# Fitting a helical minibinder to a DNA polymerase beta domain

How can a binder cover greasy side chains without stranding the charges beside them? That is the problem at this site on a DNA polymerase beta domain protein region from Desulforamulus, where hydrophobic and acidic residues lie close together. Burying the former is generally favorable, while the latter need water or polar partners.

Target sequence: MDQLPVNITQALEAFCQELRLKLPDNIVEMRLFGSVAKGLAAPDSDIDVLIVLKNKNELAKEIILDTQVEINLKYNVFISIVLKSQNEFTYPIFRQSLFFRNLQEEGVRL

Starting binder, 80 residues: PKSPRLMRILRRIEKLLIRTSREHDFLSKKVRRKAGNRKNPDEEILELEELEEKLEKAKFKIELLLRMLDKMARKYKNNQ

Predicted complex (target, then binder):
Amino acid sequence: MDQLPVNITQALEAFCQELRLKLPDNIVEMRLFGSVAKGLAAPDSDIDVLIVLKNKNELAKEIILDTQVEINLKYNVFISIVLKSQNEFTYPIFRQSLFFRNLQEEGVRL
Amino acid sequence: PKSPRLMRILRRIEKLLIRTSREHDFLSKKVRRKAGNRKNPDEEILELEELEEKLEKAKFKIELLLRMLDKMARKYKNNQ
């Protein structure tokens, strides 16, 4: 909750706000996971974010990538993403993966 | 002398390239072994899906790092 460094919080707020503005009606969910979500981040830790889109198309990928670059450089952080379509996120084999189990246990909705 | 920020990005690229190379080698060896064996298809499919996911993530992260380097390089060039 309030254990995150201020620059990480500011970066996450800016990142999510920008993506919701640029990808209206395409974002199903965004979730913080990994060491930052667990409160175990080292100074150089990635900020790991899952993004689930209704449509995982090339324009959406470009917008996300450009926003990552902008925010990472502006706030001196490293936001790293896992990008899934809604179909991929609900696919039974993916939901059996270790990644999905860890996400359910540790993920924080953004 | 280079900025600490640039050095941090370069180190991330180096680590990612090493890890991606190792994962590619692991996947290549697994494909070669499976070509000669018939095992439980469901376990094999799950293992392949997990490896493909790791490769896709690495590809996306490499693209991100390259774009960050390009943007930093343009700033340096414009400030000279």
């Amino acid at each position: 909750m309030d254990q995150l460094p201020v620059n990480i919080t500011q970066a996450l707020e800016a990142f999510c706000q920008e993506l919701r503005l640029k990808l209206p009606d395409n974002i199903v969910e965004m979730r913080l996971f990994g060491s930052v979500a667990k409160g175990l981040a080292a100074p150089d830790s990635d900020i790991d974010v899952l993004i689930v889109l209704k449509n995982k198309n090339e324009l959406a990928k470009e917008i996300i990538l450009d926003t990552q670059v902008e925010i990472n450089l502006k706030y001196n952080v490293f936001i790293s993403i896992v990008l899934k379509s809604q179909n991929e996120f609900t696919y039974p084999i993916f939901r059996q993966s270790l990644f999905f189990r860890n996400l359910q246990e540790e993920g924080v909705r953004l | 002398p280079k900025s600490p920020r640039l050095m941090r990005i370069l180190r991330r690229i180096e680590k990612l390239l090493i890890r991606t190379s190792r994962e590619h080698d692991f996947l290549s060896k697994k494909v070669r072994r499976k070509a000669g064996n018939r095992k439980n298809p469901d376990e094999e499919i799950l293992e392949l899906e997990e490896l493909e996911e790791k490769l896709e993530k690495a590809k996306f992260k490499i693209e991100l790092l390259l774009r960050m380097l390009d943007k930093m390089a343009r700033k340096y060039k414009n400030n000279q």

Every structure and binding effect described here comes from computation, not measurement. Each variant is built from the best design so far, the incumbent, and its replacements carry forward only if it takes over that role. Replacements always refer to the binder, and target residues are labelled as such.

## The helices around target Phe78

Binder Arg5, in helix 1, rests on target Leu73 and hydrogen-bonds to its backbone. Would you expect R5M to destabilise the complex?

Result: No, the complex is predicted to be stabilised, and this variant becomes the incumbent. Met5 lies against target Leu73, Asn76 and Phe78, while binder Arg8 gains a salt bridge to target Asp44. These gains may outweigh the lost hydrogen bond and some lost packing along helix 2.

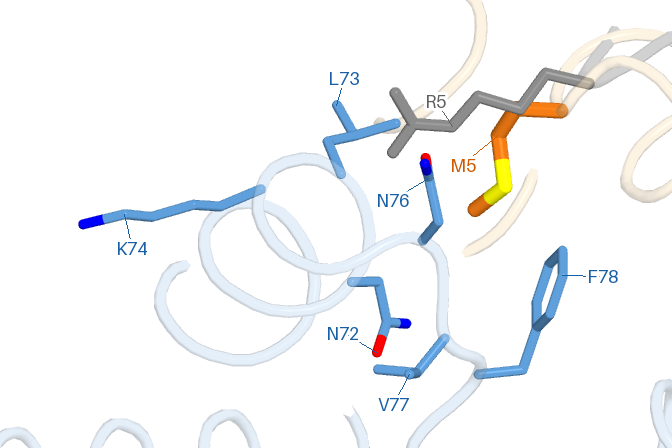
R5M near target Leu73, Asn76 and Phe78, with the old side chain gray, the new one orange and target residues blue. These views use one predicted model apiece and draw its polar contacts as dashes; the discussion ignores those that don't recur across predictions.

Binder Ile9 touches target Phe78. In helix 2, Phe60 and Leu64 both meet target Leu65 and Gln68, and Leu64 also reaches target Val69. After I9S, F60Y and L64F, does the binder bind more or less avidly?

Result: Far less avidly, the prediction suggests. Tyr60 hydrogen-bonds to target Gln68 and Phe64 reaches target Asn72 and Phe78, but Ser9 makes little contact and Met5 loses packing. The larger side chains may unsettle the fit, though no single replacement can be blamed.

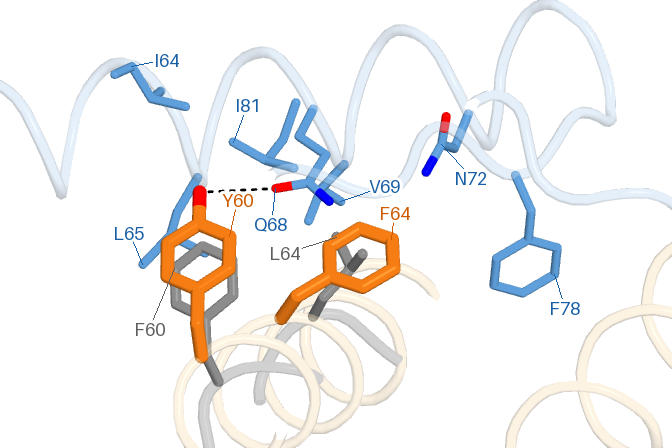
L64F and F60Y beside target Leu65, Gln68, Asn72 and Phe78.

Binder Ile9 sits on target Phe78 and binder Phe60 on target Leu65 and Gln68, while the binder's terminal Gln80 has no regular partner. How should the I9K, F60L, Q80A variant rank against the incumbent?

Result: About level in predicted binding, so the incumbent stays. Lys9 and Leu60 only graze the target, and Ala80 remains free. New contacts from binder Leu46 and Glu49 around target Ile93 may offset the packing that Met5 loses.

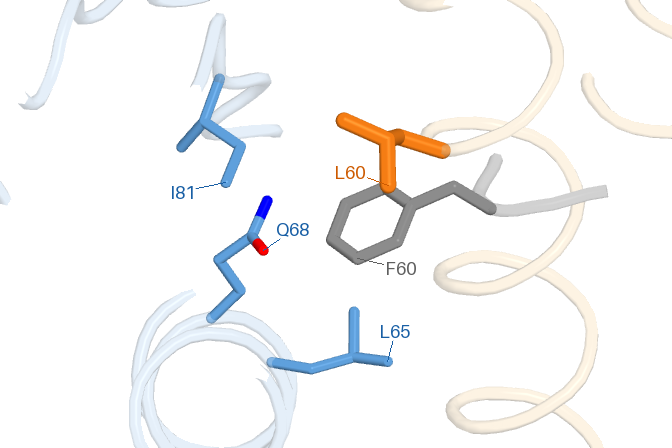
F60L with target Leu65, Gln68 and Ile81.

Binder Arg12 hydrogen-bonds to the backbone of target Asp44, pairs with target Asp46 and leans on target Phe78. Binder Lys61 brushes target Ser80, and Leu64 covers target Leu65, Gln68 and Val69. Are R12M, K61Q and L64I likely to make the binder stickier?

Result: No, it is predicted to be far less sticky, with no reliable bound arrangement. Removing two positive charges near target aspartates is one plausible cause; putting a beta-branched isoleucine into a packed helix is another.

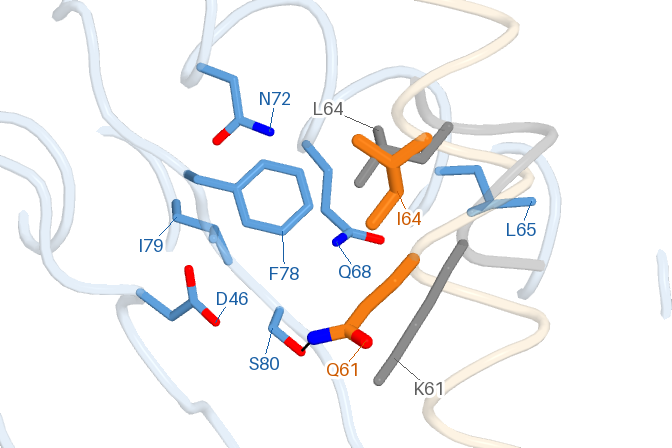
L64I and K61Q near target Asp46, Leu65, Gln68 and Ser80.

Binder Thr20, in helix 1, makes no lasting target contact. Does binding get worse or better with T20Y?

Result: Most likely neither, by the prediction, and the replacement is not kept. Tyr20 also finds no steady partner in this design, which probably explains the tie.

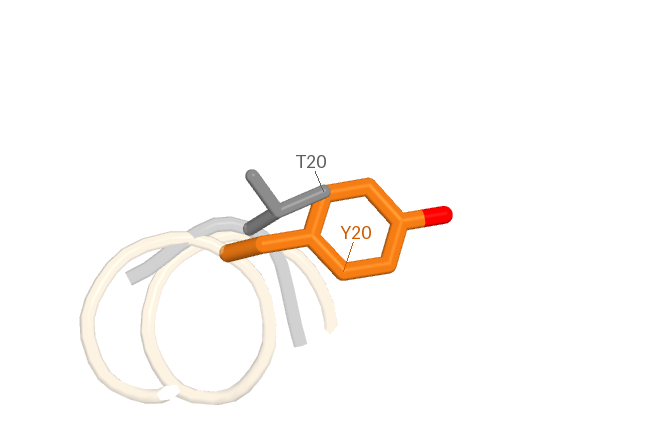
T20Y, with no target residue close enough to draw.

## The target helix bearing Val69 and Leu73

Binder Met68, in helix 2, nestles among target Val69, Asn72, Leu73 and Phe78. True or false: M68W would outperform the incumbent in binding.

Result: False, it is predicted to underperform by a wide margin, and its placement becomes uncertain. This lone replacement isolates the position. A rigid, bulky indole probably cannot follow a surface that flexible methionine fits.

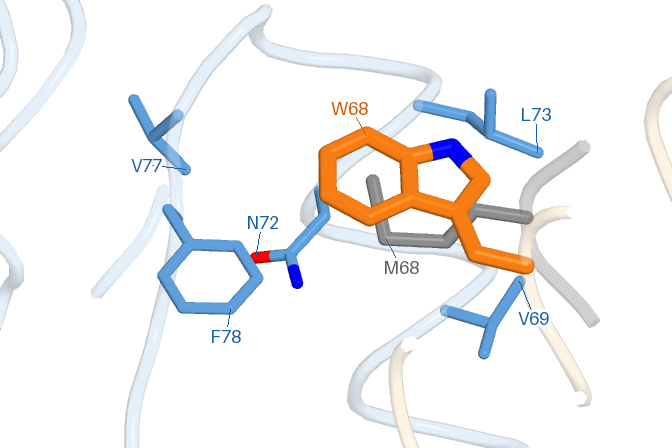
M68W among target Val69, Asn72, Leu73 and Phe78.

Binder Met5 and Met68 both touch target Leu73 and Phe78, while Phe60 meets target Leu65 and Gln68. Would you expect M5L, F60Y and M68F to destabilise the complex?

Result: Yes, strong destabilisation is predicted, and no dependable arrangement emerges. Another ring at position 68 is a reasonable suspect, but F60Y has also appeared in a poor variant, and the effects cannot be separated.

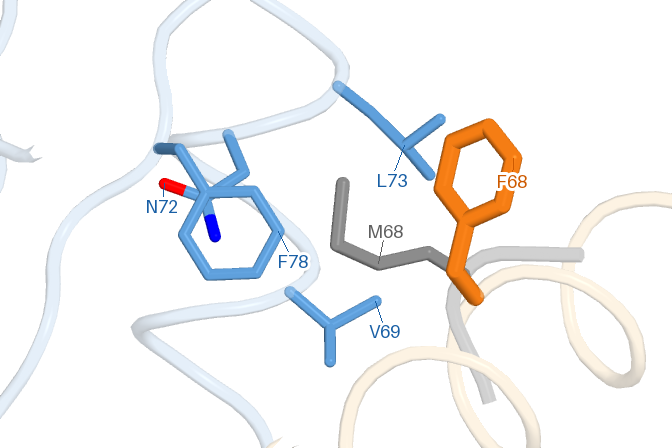
M68F beside target Val69, Asn72, Leu73 and Phe78.

The binder's Leu65 touches target Phe78, its Lys71 lies across target Val69 and Leu73, and its Phe60 meets target Leu65 and Gln68. After F60L, L65A and K71Y, is binding more or less avid?

Result: Less avid, as modelled. Tyr71 keeps the lysine's partners, Leu60 just reaches target Ile81, and Ala65 loses contact. Since F60L has already appeared in a tie, reduced coverage of target Phe78 is a plausible cause.

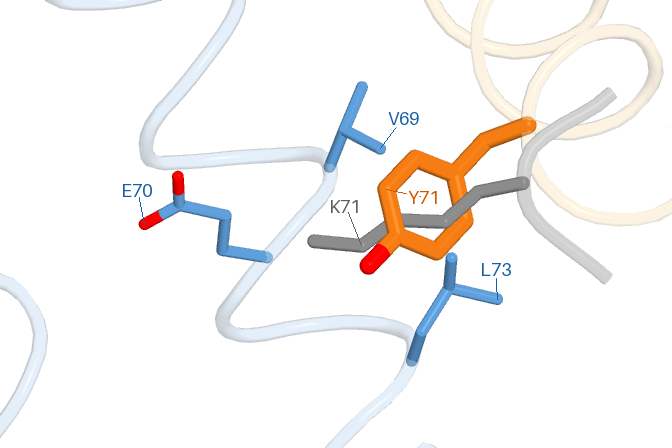
K71Y near target Val69, Glu70 and Leu73.

Binder Arg12 engages target Asp44, Asp46 and Phe78. Binder Arg67 forms salt bridges with target Glu62 and Asp66, next to Met68 in its largely hydrophobic niche. How should the R12Y, R67L, M68P variant rank?

Result: Far below the incumbent in predicted binding, with no trustworthy placement. Two charged partners disappear, and proline, which lacks a backbone NH, probably distorts helix 2. Any of these could contribute.

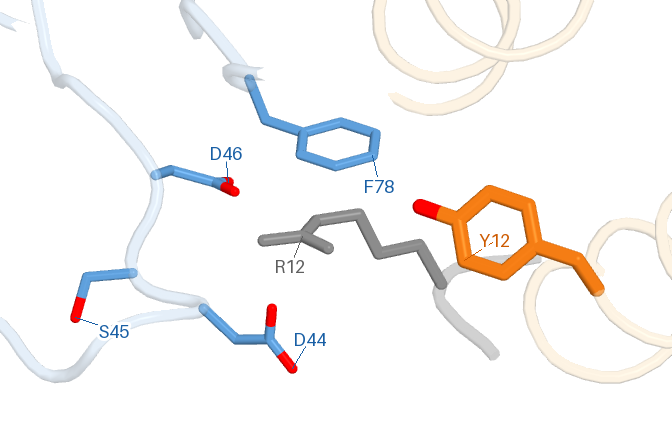
R12Y overlaid on the incumbent's pose, near target Asp44, Ser45, Asp46 and Phe78.

## The acidic loop and neighboring strands

Binder Leu16, in helix 1, and Glu50 and Lys57, in helix 2, all lack steady target contacts. Are L16K, E50D and K57H likely to make the binder stickier?

Result: Yes, it is predicted to be stickier, and all three enter the new incumbent. Lys16 takes over the role of Arg12, bonding to the backbone of target Asp44, pairing with target Asp46 and lying on target Phe78. His57 hydrogen-bonds to target Ser80 and touches target Val82, while Asp50 skims target Leu98 and Phe99. Met5 loses its contacts, so the gain may come from a better grip on the loop and strand.

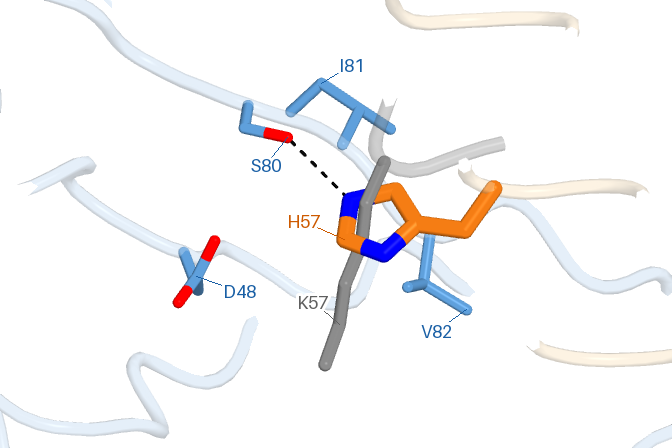
K57H near target Asp48, Ser80 and Val82, with the old binder overlaid on the variant's pose.

Binder Arg12 now only brushes target Asn76. Binder Glu53 pairs with target Lys84, and Met68 contacts target Val69, Asn72 and Phe78. True or false: the R12K, E53F, M68A variant would outperform the incumbent.

Result: False, its computed binding is far worse. Lys12 reaches target Asp44 and Phe78, and Phe53 meets target Val82 and Phe99, but the salt bridge is gone and Ala68 scarcely reaches target Val69. The lost charge pair and vacated niche probably outweigh the additions.

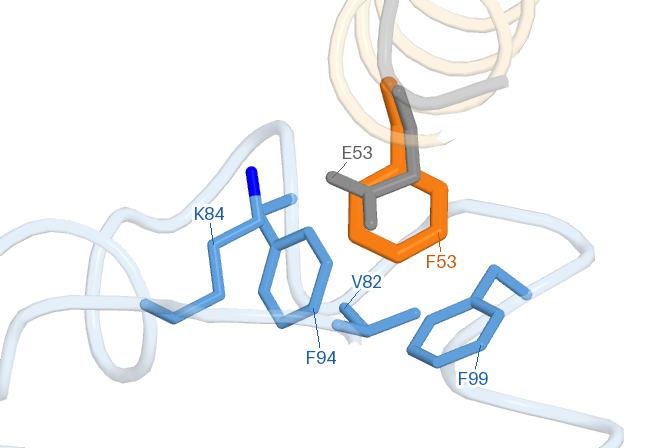
E53F with target Val82, Lys84, Phe94 and Phe99.

Binder Asp50 skims target Leu98 and Phe99, and His57 engages target Ser80 and Val82. Binder Lys61 pairs with target Asp46 and rests on target Phe78. Does binding get worse or better with D50A, H57F and K61Y?

Result: Neither is predicted, and the incumbent stands. The binder shifts, with Ala50 free, Phe57 grazing the strand and Tyr61 hydrogen-bonding to target Asp46. Lys16 loses its contacts, but renewed ones from binder Met5 and Arg8 may compensate.

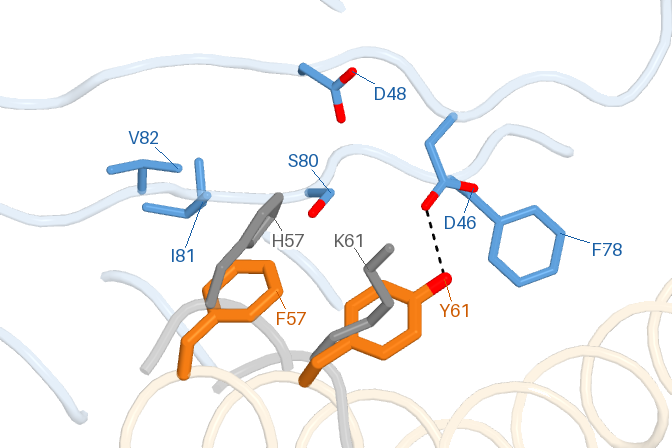
K61Y and H57F near target Asp46, Phe78, Ser80 and Val82.

Binder Glu53 pairs with target Lys84, Phe60 now covers target Ile64, Leu65 and Ile81, and binder Leu65 touches target Phe78. Would you expect E53D, F60I and L65E to destabilise the complex?

Result: Yes, the modelled complex is less stable. The binder shifts, and Asp53, Ile60 and Lys16 lose contact. Aspartate may be too short for the salt bridge, while Glu65, still against target Phe78, puts a charge on a nonpolar ring.

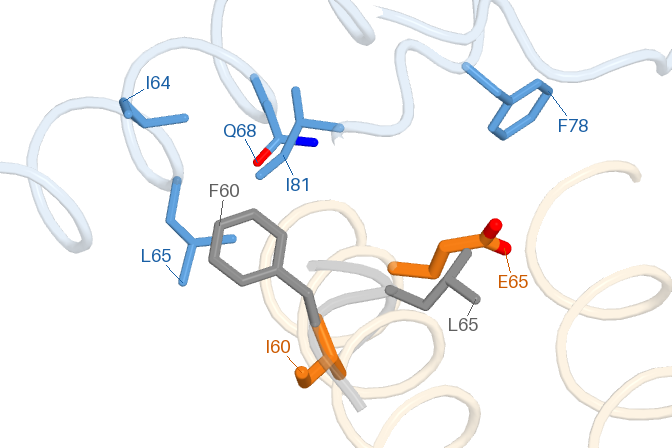
F60I and L65E beside target Ile64, Leu65, Phe78 and Ile81.

## Along helix 2, from target Ile93 to Leu73

Early in helix 2, binder Leu46 touches target Gln96, and Glu49 lies on target Ile93 and Phe94. Farther along, binder Leu65 meets target Phe78. After L46A, E49R and L65R, is binding more or less avid?

Result: Less avid, according to the prediction. Ala46 loses contact, Arg49 retains target Ile93, and Arg65 exchanges ring packing for a salt bridge to target Asp46. The new charge pair apparently fails to repay the lost nonpolar contacts.

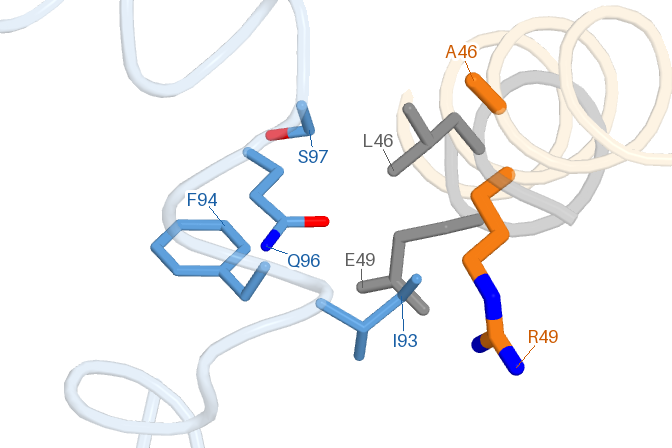
E49R and L46A near target Ile93, Phe94 and Gln96.

Binder Leu46 meets target Gln96, Phe60 covers target Ile64, Leu65 and Ile81, and Lys61 engages target Asp46 and Phe78. Where should the L46H, F60I, K61L variant rank?

Result: Far below the incumbent in expected binding. His46 and Ile60 find no steady partners, Leu61 only brushes target Ser80, and packing on target Ile93 is lost. Giving up a salt bridge along with this much packing probably explains the drop.

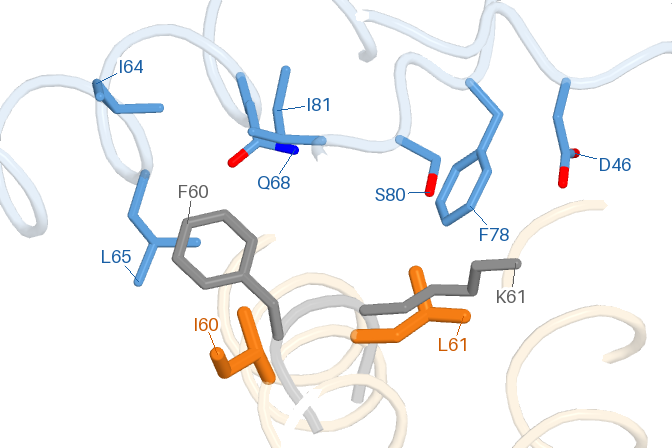
K61L and F60I with target Asp46, Leu65, Phe78 and Ile81.

Binder Thr20 remains free, Phe60 covers target Ile64, Leu65 and Ile81, and Lys71 touches target Leu73. Are T20Y, F60L and K71V likely to make the binder stickier?

Result: Yes, stickier by prediction, and this variant becomes the incumbent. Tyr20 hydrogen-bonds to target Asp46, Val71 covers target Val69 and Leu73, and Leu60 just grazes target Ile81. T20Y alone makes no difference in the earlier design, so the intervening replacements may bring its partner within reach. Valine also suits its nonpolar neighbors, but neither replacement can take sole credit.

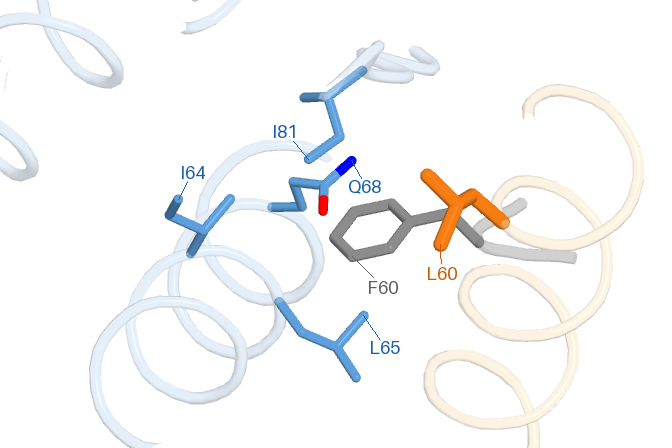
F60L beside target Ile64, Leu65, Gln68 and Ile81.

Binder Tyr20 bonds to target Asp46. Met68 and Val71 share target Val69 and Leu73, with Met68 also reaching target Asn72 and Phe78. Does binding get worse or better with Y20M, M68N and V71I?

Result: Much worse in the prediction, and the binder cannot be placed reliably. Methionine cannot supply the tyrosine's hydroxyl, and short, polar asparagine probably suits the niche at position 68 poorly.

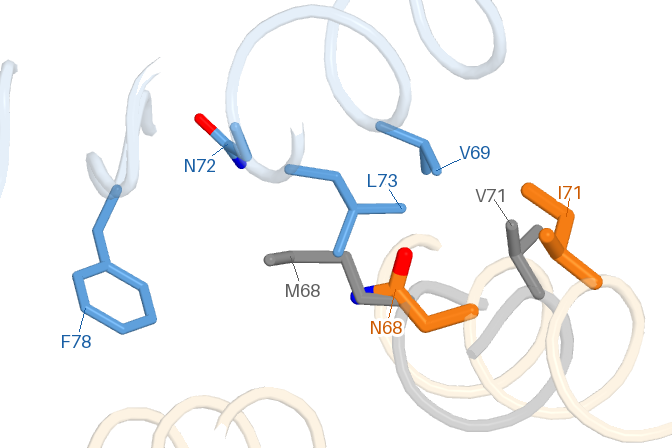
M68N and V71I near target Val69, Asn72, Leu73 and Phe78.

Binder Glu49 rests on target Ile93, Lys54 has no steady partner, and Met72 touches target Leu73. True or false: the E49V, K54A, M72T variant would outperform the incumbent.

Result: False, the two roughly tie in predicted binding, and the incumbent stays. Val49 and Thr72 make only glancing contacts, Ala54 makes none, and binder Leu46 picks up target Ile93. These positions seem fairly tolerant.

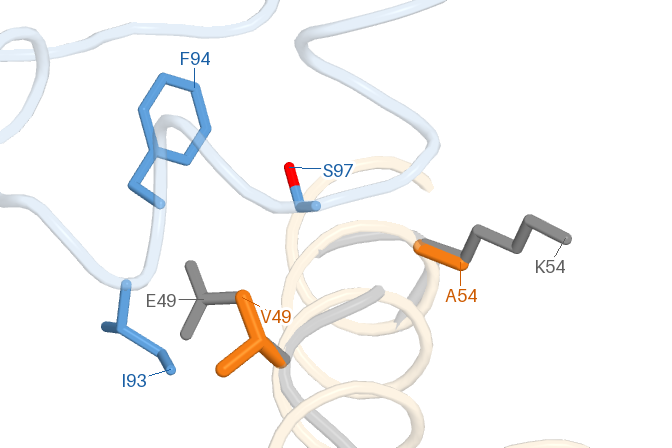
E49V and K54A with target Ile93, Phe94 and Ser97.

Binder Arg19, in helix 1, has no lasting contact. Arg67 pairs with target Glu62 and Asp66, and Met68 sits among target Val69, Asn72, Leu73 and Phe78. Would you expect R19F, R67N and M68L to destabilise the complex?

Result: Yes, a large loss of stability is predicted, leaving the arrangement uncertain. Asparagine cannot form the salt bridges, and branched leucine may fit less well than methionine, though their separate costs are unknown.

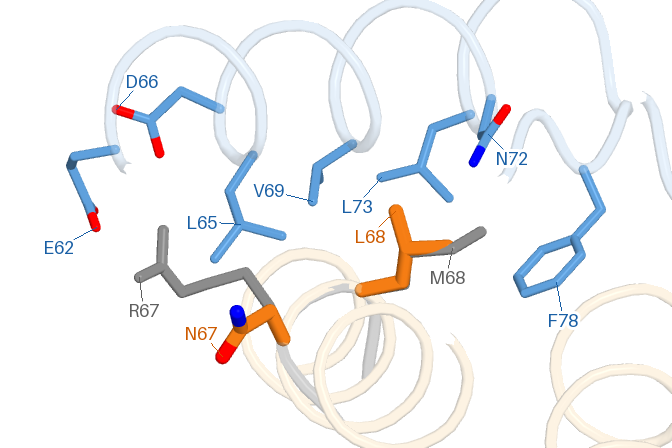
M68L and R67N overlaid on the incumbent's pose, near target Glu62, Asp66, Val69 and Phe78.

## The whole interface

The best design carries R5M, L16K, T20Y, E50D, K57H, F60L and K71V, and its predicted binding is far better than that of the starting binder.

Final sequence: PKSPMLMRILRRIEKKLIRYSREHDFLSKKVRRKAGNRKNPDEEILELEDLEEKLEHAKLKIELLLRMLDVMARKYKNNQ

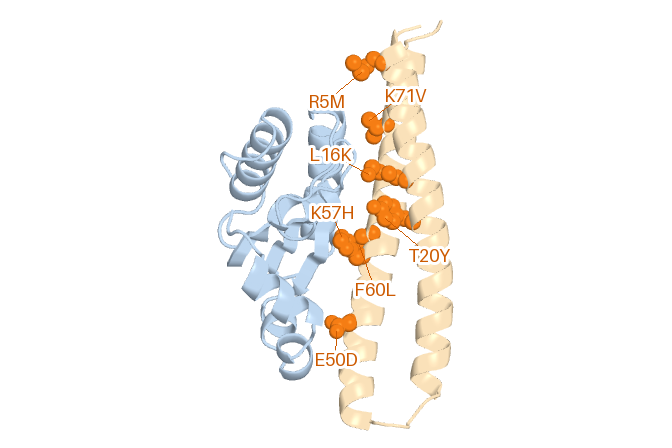
The final complex, with the target pale blue, the binder pale orange and side chains that differ from the start as orange spheres.

The predictions favor a nonpolar core of binder Leu64, Leu65 and Met68, edged by Val71, over target Val69, Leu73 and Phe78. Flexible methionine at position 68 has the strongest support: every variant replacing it fares far worse, although only M68W tests it alone.

Around that core, they favor complementary polar groups. Binder Lys16, Tyr20 and Lys61 converge on target Asp46, Arg67 pairs with target Glu62 and Asp66, Glu53 with target Lys84, and His57 hydrogen-bonds to target Ser80. Binder positions 49, 54 and 72 look more forgiving, and position 60 accepts phenylalanine or leucine.

Judging mostly from combined replacements, the predictions argue against tyrosine or isoleucine at binder position 60, against small or charged residues at 65, and against removing salt bridges without supplying another polar partner. Above all, they favor leaving Met68 in place.